Changing a nanobody against an LprI-like protein

The starting design is a 113-residue nanobody (VHH) modelled against a lysozyme inhibitor LprI-like N-terminal domain-containing protein. All structures and binding effects described here are computed, not measured.

Target sequence: MHHQPWIFGLAVTLLLGVGGGSSAARAAPLDCSHIELSEQVDRCAQQDKERADNALNQSYQALLERVHNLYPRSLLQEQEYLGKLKNAQRAWIKYRDSTCVLEAFEVAPGKPAHVTLINRCVTRLSNERSRYLEQLLPQ

Starting design: DVQLVESGGGLVQPGGSLRLSCAASESIVSTSSMAWYRQGPGEQRELVAVIYRSGSTAYADSVKGRFTISRDNAKNMVYLLMSNLRPEDTAVYYCNRYQADPWGQGTQVTVSS

Structure prediction before any mutation:
């Protein structure tokens, strides 16, 4: 409901050149295996969060198809299962987001480290959720 | 932000055909199962058809054999080909990722003589 996996500014990170042939200077390529600056820590945490959000979506999409395969002759049974799954996922998103706000409490809002703590928490919880979803209805 | 824009609805006689289109604002069609829903006057929204990421499809019993869902991943488009339309197919039709929340405005299909 609330921009779920998009809450933390899933911005279209498309860098566009300005008309007239000008090129915007680009930040140096980010190498998260060789972090030297605090701003790189923050960018890497954002990247990890985006990857975890994508992995969570992929786990959810794979589960949708596993449920279909379980009930190949009954779209009604599939919809019943998926309705409960959707409700559970919405409740889990509320839990995740509230938990991550709590974990970032020690750093004042508006500091880059505050956002990084949220992103790391979201990454951790989302990866845990992906593993849980992957275990539902194995095979 | 993901936006879904439905089009192709209109007024059609019983037995006629229409093709509905759904344009997504981002490359979500290739990574998601996609669905068409419909909502008739005073009714709850109901699932009409699903196309899963694998390409498998499923249909509500009321439309099986008459409707075909398809997609074009390169164009980020989803389609619903409706044939042999009946008055009871009159509804606003919506496209979305299967089991997802944000809804577009839909496209009206009216089947009437």
């Amino acid at each position: 409901m609330h921009h779920q996996p998009w809450i933390f500014g899933l911005a279209v990170t498309l860098l566009l050149g300005v008309g007239g042939g000008s090129s915007a200077a680009r930040a140096a390529p980010l190498d998260c295996s060789h972090i030297e600056l605090s701003e790189q820590v923050d960018r890497c945490a954002q990247q990890d969060k985006e990857r975890a959000d994508n992995a969570l979506n992929q786990s959810y999409q794979a589960l949708l198809e596993r449920v279909h395969n379980l009930y190949p002759r009954s779209l009604l049974q599939e919809q019943e299962y998926l309705g409960k799954l959707k409700n559970a996922q919405r409740a889990w998103i509320k839990y995740r987001d509230s938990t991550c706000v709590l974990e970032a409490f020690e750093v004042a809002p508006g500091k880059p480290a505050h956002v990084t703590l949220i992103n790391r928490c979201v990454t951790r919880l989302s990866n845990e959720r992906s593993r849980y979803l992957e275990q539902l209805l194995p095979q | 932000d993901v936006q879904l824009v439905e089009s192709g609805g209109g007024l059609v006689q019983p037995g006629g055909s229409l093709r509905l289109s759904c344009a997504a604002s981002e490359s979500i069609v290739s990574t998601s199962s996609m669905a068409w829903y419909r909502q008739g006057p005073g009714e709850q929204r109901e699932l009409v058809a699903v196309i899963y990421r694998s390409g498998s499809t499923a249909y509500a019993d009321s439309v099986k054999g008459r409707f075909t869902i398809s997609r074009d991943n390169a164009k980020n488009m989803v389609y619903l080909l409706m044939s042999n339309l009946r008055p009871e197919d009159t509804a606003v039709y919506y496209c979305n990722r299967y089991q997802a929340d944000p809804w577009g405005q839909g496209t009206q299909v009216t089947v009437s003589s």

Numbering is sequential along each chain, rather than following an antibody scheme. The nanobody sits on a helical face of the target. In CDR1, the backbone of Ser33 hydrogen-bonds to target Gln61. In CDR2, Tyr52, Arg53 and Ser54 cover target Gln61, Glu65, His68 and Glu78. In CDR3, Tyr98 and Gln99 reach target Leu64, Glu78 and Leu82, while Asp101 forms salt bridges with target Lys86 and Arg90. Framework Leu47 rests on target Leu75 and Gln79.

Every change is made in the nanobody and judged against the working design, the best so far.

1. Tyr52→Gln changes a CDR2 residue that packs against target Glu65, His68 and Glu78 and hydrogen-bonds to the last two. Binding-wise, the variant is predicted to be severely impaired. No reliable pose emerges. Glutamine can hydrogen-bond, but probably cannot replace the ring's broad, rigid surface.

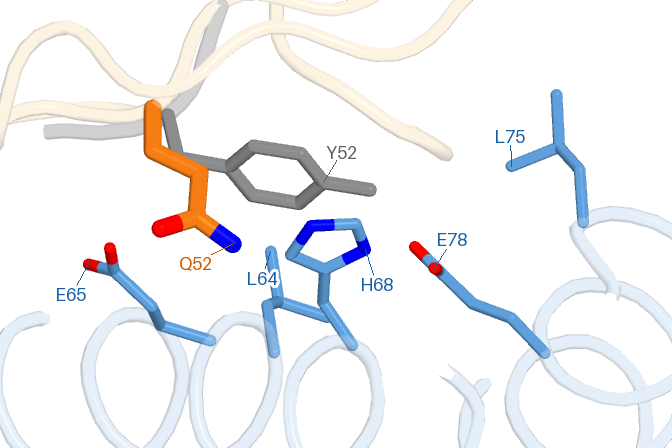
Tyr52→Gln overlaid on the earlier pose near target Glu65, His68 and Glu78, with the old side chain gray, the new one orange and target residues blue. Dashes in these pictures mark polar contacts in a single prediction; the text follows the consensus of the predictions, so the two can differ.

2. Tyr52→His alters the same site, alongside Ala100→Asp in CDR3, where alanine grazes target Lys86. Should both be made, recognition is expected to deteriorate sharply. His52 still packs on target Glu65 and His68 but loses both hydrogen bonds, and Asp100 finds no stable partner. The shorter ring may lack the reach, though neither change is tested alone.

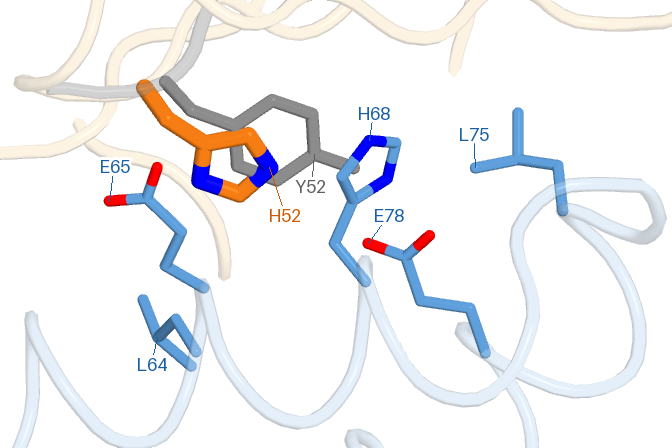
Tyr52→His beside target Glu65, His68 and Glu78.

3. Ser56→Asn changes a CDR2 residue that brushes target Glu65, and Gln99→Met a CDR3 residue lying against target Leu64 and Leu82. The variant gives a predicted affinity gain and becomes the working design. In a shifted pose, Asn56 hydrogen-bonds to target Glu65, while Met99 packs on target Leu82 and bonds through its backbone to target Lys86. The backbone of nanobody Thr31 also bonds to target Asn57. An amide suits a carboxylate and methionine suits leucine, so either change could contribute.

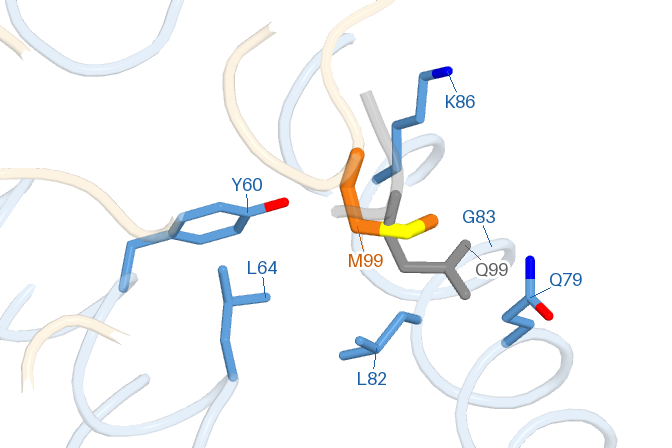
Gln99→Met among target Leu64, Leu82 and Lys86.

4. Glu26→Pro changes a CDR1 residue with no lasting target contact. Predicted binding is essentially unchanged, so the working design stays. Proline makes no stable contact either, which may explain the tolerance. The pose shifts and CDR3 gains contacts with target Tyr60 and Leu64, without evident benefit.

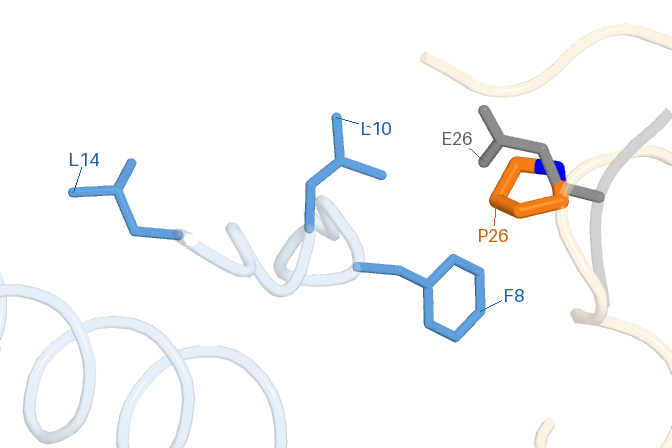
Glu26→Pro with target Phe8, Leu10 and Leu14.

5. Tyr59→Trp enlarges a CDR2 residue that only skims target Leu75. With this change, recognition is expected to continue much as before, and glutamate 26 and tyrosine 59 both remain in the working design. Despite a shift in pose, tryptophan also just skims that leucine, so its extra surface seems to go unused.

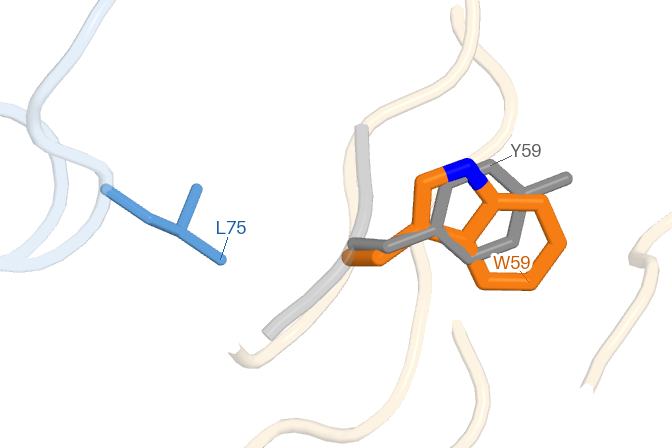
Tyr59→Trp near target Leu75.

6. Ala100→Glu changes the CDR3 alanine that grazes target Lys86. Predicted affinity rises, and this becomes the working design. Glu100 forms a salt bridge with target Arg90, and the adjusted pose brings nanobody Glu26 against target Thr13. A long, acidic side chain probably suits this basic patch.

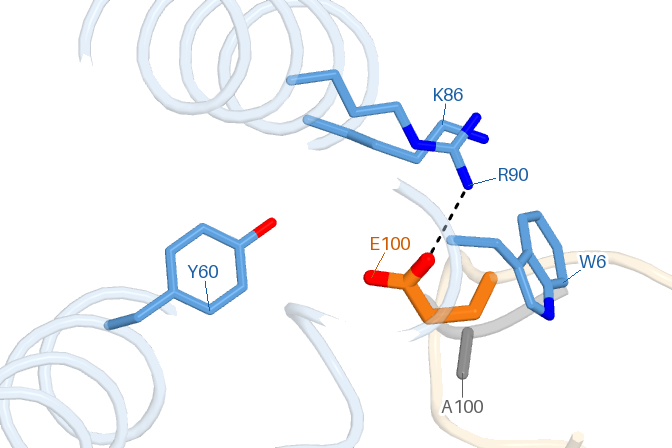
Ala100→Glu beside target Lys86 and Arg90.

7. Ser32→Tyr replaces a CDR1 residue in faint contact with target Gln61. Modelled binding is about the same, and the change is not adopted here. The ring packs on target Asn57 and Gln61, but the pose moves and nanobody Glu26 leaves target Thr13, perhaps offsetting the new packing.

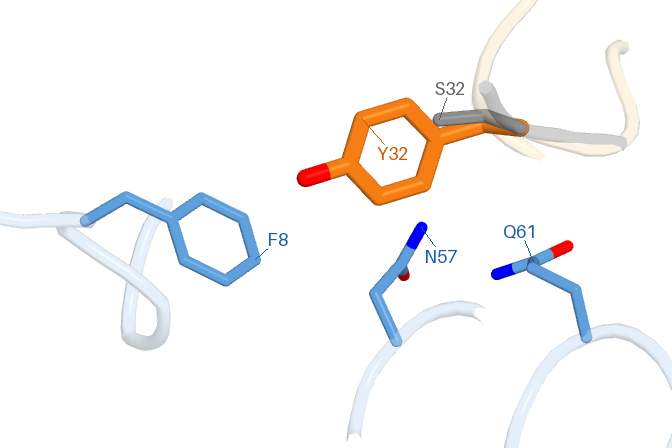
Ser32→Tyr near target Asn57 and Gln61.

8. Tyr52→Arg, Arg53→Thr and Tyr98→Lys come together. Tyr52 holds target Glu65, His68 and Glu78, Arg53 lies against target Gln61, and Tyr98 hydrogen-bonds to target Glu78 while packing on it and Leu82. Should these be made, predicted recognition deteriorates drastically. The complex cannot be placed with confidence. Positive charges near glutamates apparently do not make up for what is removed.

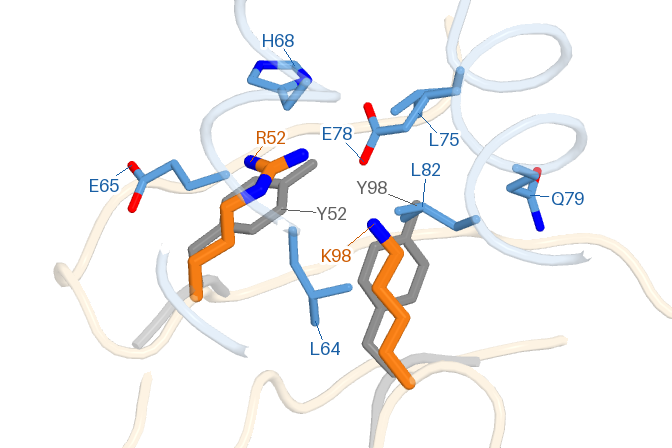
Tyr52→Arg and Tyr98→Lys overlaid on the earlier pose, with target Glu65, His68, Glu78 and Leu82.

9. Tyr52→Leu and Tyr98→Val replace the two tyrosines that hydrogen-bond to target Glu78. The result is a large predicted affinity loss. Again, no pose is trustworthy. These side chains are hydrophobic but offer neither a ring nor a hydroxyl, suggesting that nonpolar contact alone is insufficient.

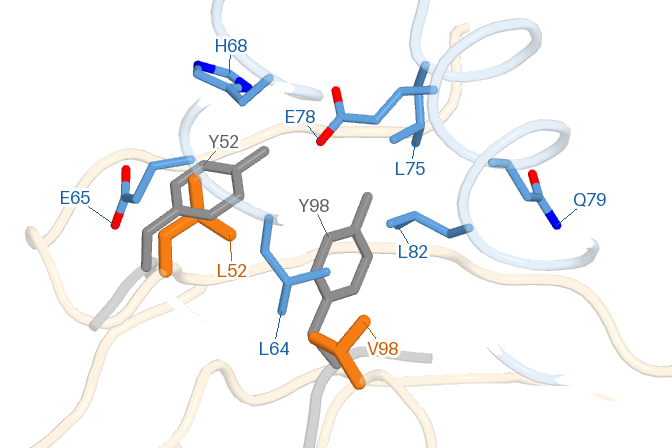
Tyr52→Leu and Tyr98→Val with target His68, Glu78 and Leu82.

10. Ser32→Tyr returns with Arg53→Leu and Arg97→Ile. Ser32 brushes target Gln61, Arg53 packs on it, and Arg97 in CDR3 has no steady partner. Binding is predicted to improve, and all three enter the working design. Tyr32 and Ile97 both pack on Ile7 in a target loop, Tyr32 also meets target Asn57, and Leu53 stays against target Gln61. The new hydrophobic packing may outweigh lost contacts, including nanobody Asp101's salt bridge to target Lys86. Since Tyr32 alone made little difference, the gain seems to need at least one of its companions.

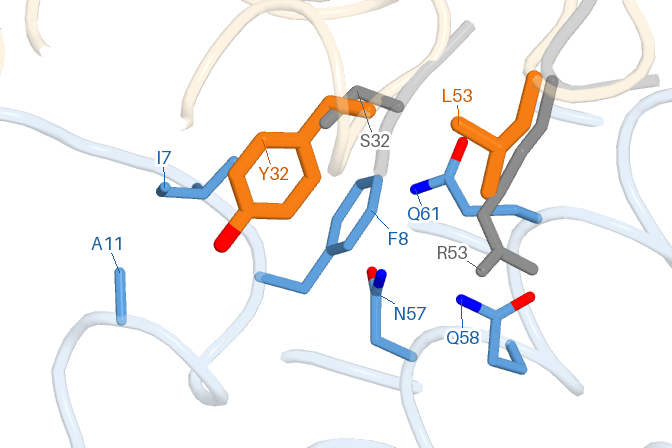
Ser32→Tyr and Arg53→Leu near target Ile7, Asn57 and Gln61.

11. Ser54→Arg and Asn56→Tyr replace two hydrogen-bond partners of target Glu65, while Met99→Glu changes a residue packed on target Gln79 and Leu82. Recognition is expected to deteriorate greatly. Arg54 forms a salt bridge with that glutamate, but Tyr56 merely packs on it. Glu99 loses target Gln79 and puts a charge against target Leu82. Crowding in CDR2 or partial burial of that charge could be responsible.

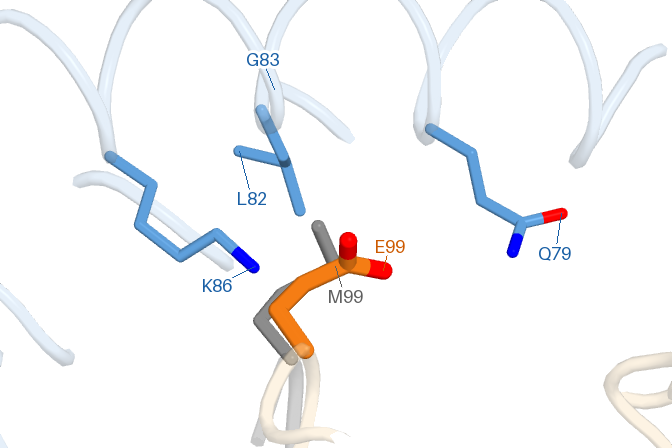
Met99→Glu beside target Gln79, Leu82 and Lys86.

12. Tyr32→Ser, Ser33→Ala and Tyr52→Asp are combined. Tyr32 packs on target Ile7 and Asn57, Ser33 hydrogen-bonds to target Gln61, and Tyr52 bonds to target His68 and Glu78. Predicted affinity falls steeply. No dependable pose is found, plausibly because two rings and a serine hydroxyl disappear at once.

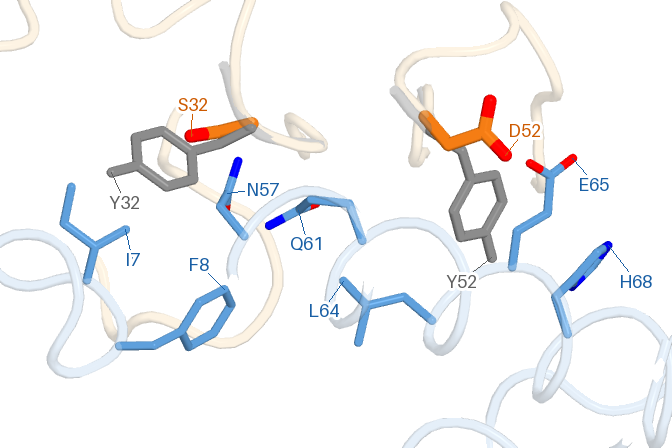
Tyr52→Asp and Tyr32→Ser overlaid on the earlier pose, with target Ile7, Asn57, Glu65 and His68.

13. Tyr98→Thr changes only the CDR3 tyrosine that bonds to target Glu78 and packs on target Leu82. Binding-wise, the variant is predicted to be badly impaired. Threonine loses both contacts and scarcely reaches target Leu64, while the shifted pose breaks nanobody Tyr52's bond to target His68. Nanobody Asp101 regains its salt bridges, to no avail. A hydroxyl apparently needs tyrosine's length to be useful here.

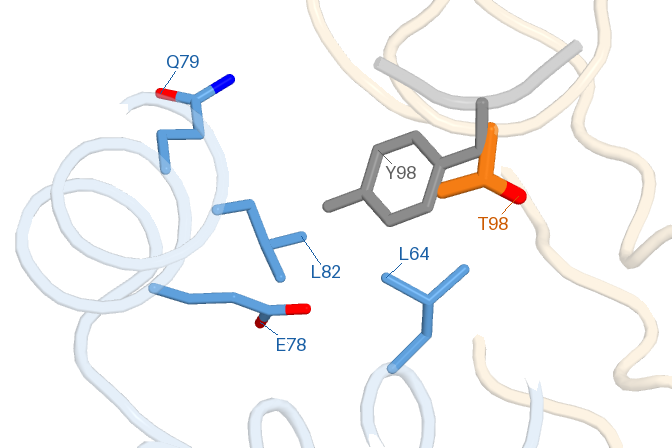
Tyr98→Thr among target Leu64, Glu78 and Leu82.

14. Tyr32→Arg and Tyr98→Asn replace one ring on target Ile7 and Asn57 and another on target Glu78 and Leu82. Should both be made, modelled recognition worsens markedly. The pose shifts, Arg32 only brushes target Asn57 and Gln61, and Asn98 packs on target Leu64 instead. Given design 13, losing Tyr98 could be enough to explain this.

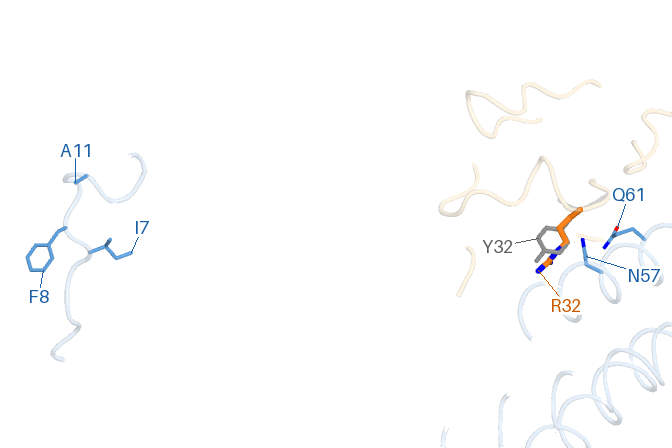
Tyr32→Arg near target Ile7, Asn57 and Gln61.

15. Tyr52→Asp, now alone, changes the ring that packs on target Glu65 and His68 and bonds to His68 and Glu78. The variant shows a heavy predicted affinity loss. It has no credible pose, so this change could account for design 12 by itself. Aspartate removes the ring and is probably repelled by the two glutamates.

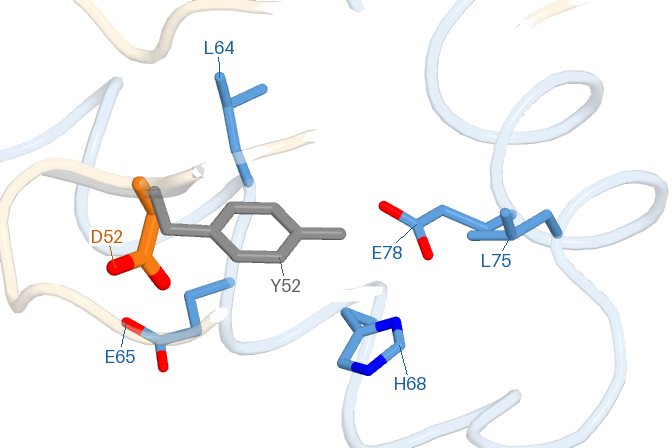
Tyr52→Asp overlaid on the earlier pose, with target Glu65, His68 and Glu78.

16. Tyr32→Arg, Leu53→Gly and Tyr59→Phe change residues that respectively pack on target Ile7 and Asn57, pack on target Gln61, and skim target Leu75. Predicted binding is greatly impaired. Arg32 moves to target Gln61, Gly53 hardly touches target Glu65, and Phe59 remains peripheral. The shifted pose also breaks nanobody Thr31's bond to target Asn57. Lost packing at positions 32 and 53 is the likeliest cause, though their shares are unknown.

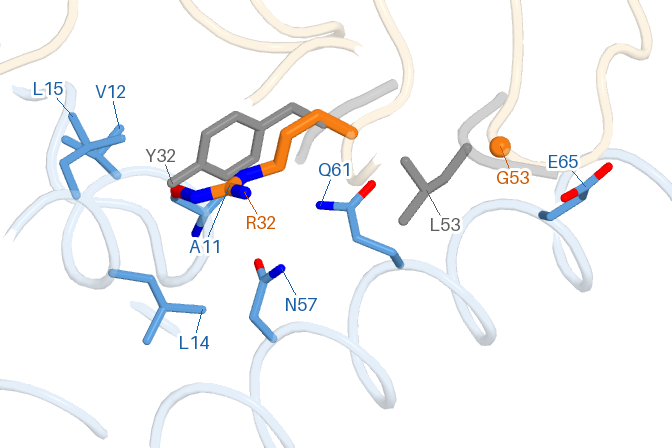
Tyr32→Arg and Leu53→Gly with target Asn57, Gln61 and Glu65.

17. Tyr52→Asn puts a neutral amide in place of the ring contacting target Glu65, His68 and Glu78. Recognition is expected to deteriorate severely. The pose is once more uncertain. Because asparagine is uncharged, repulsion is unlikely to be the whole explanation for design 15; the missing ring and its distant hydroxyl fit every substitution tried here.

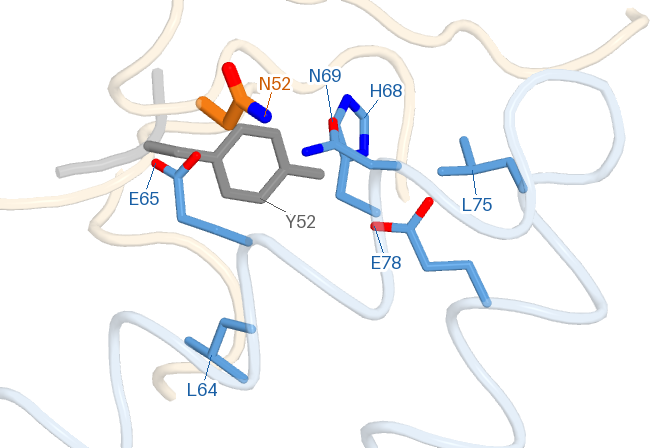
Tyr52→Asn overlaid on the earlier pose, with target Glu65, His68 and Glu78.

18. Glu100→Leu replaces the residue salt-bridged to target Arg90. Predicted affinity drops, and the working design is kept. In a shifted pose, leucine packs on target Trp6 and its backbone bonds to target Lys86, while nanobody Asp101 bridges to target Lys86 and Arg90. These contacts apparently do not compensate for the glutamate, which also outperformed alanine.

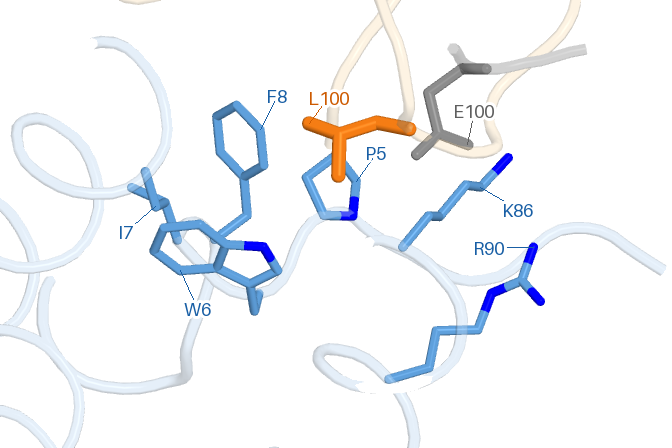
Glu100→Leu near target Trp6, Lys86 and Arg90.

The best overall is design 10, carrying Ser32→Tyr, Arg53→Leu, Ser56→Asn, Arg97→Ile, Gln99→Met and Ala100→Glu. It has a confidently modelled interface and is predicted to bind far better than the starting design.

Final design: DVQLVESGGGLVQPGGSLRLSCAASESIVSTYSMAWYRQGPGEQRELVAVIYLSGNTAYADSVKGRFTISRDNAKNMVYLLMSNLRPEDTAVYYCNIYMEDPWGQGTQVTVSS

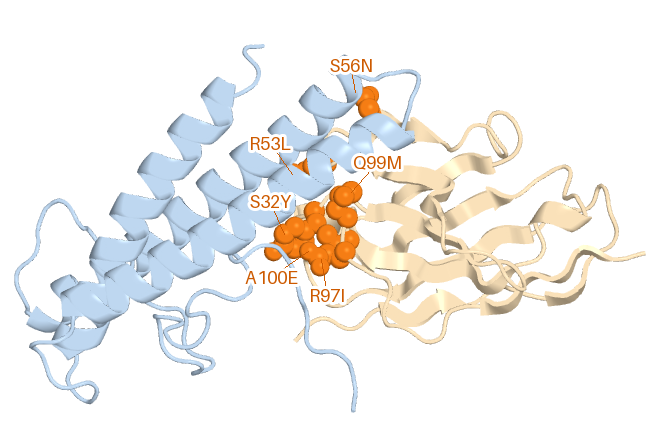
The final complex, with the target pale blue, the nanobody pale orange and side chains that differ from the start as orange spheres.

Against this target, the predictions favor tyrosines at nanobody positions 52 and 98 above all. Both hydrogen-bond to target Glu78, with Tyr52 also engaging target Glu65 and His68, and Tyr98 packing on target Leu82. They also favor glutamate at 100, facing target Arg90.

With less certainty, because the changes came in groups, they favor small polar residues at 54 and 56 for target Glu65, methionine at 99 for target Leu82, leucine at 53 for target Gln61, and tyrosine at 32 with isoleucine at 97 for target Ile7. The changes tried alone at 26 and 59 matter little.

The predictions argue against small, aliphatic or charged replacements for the two central tyrosines, and against trading the acid at 100 for leucine. Extra contacts elsewhere do not make up for those losses.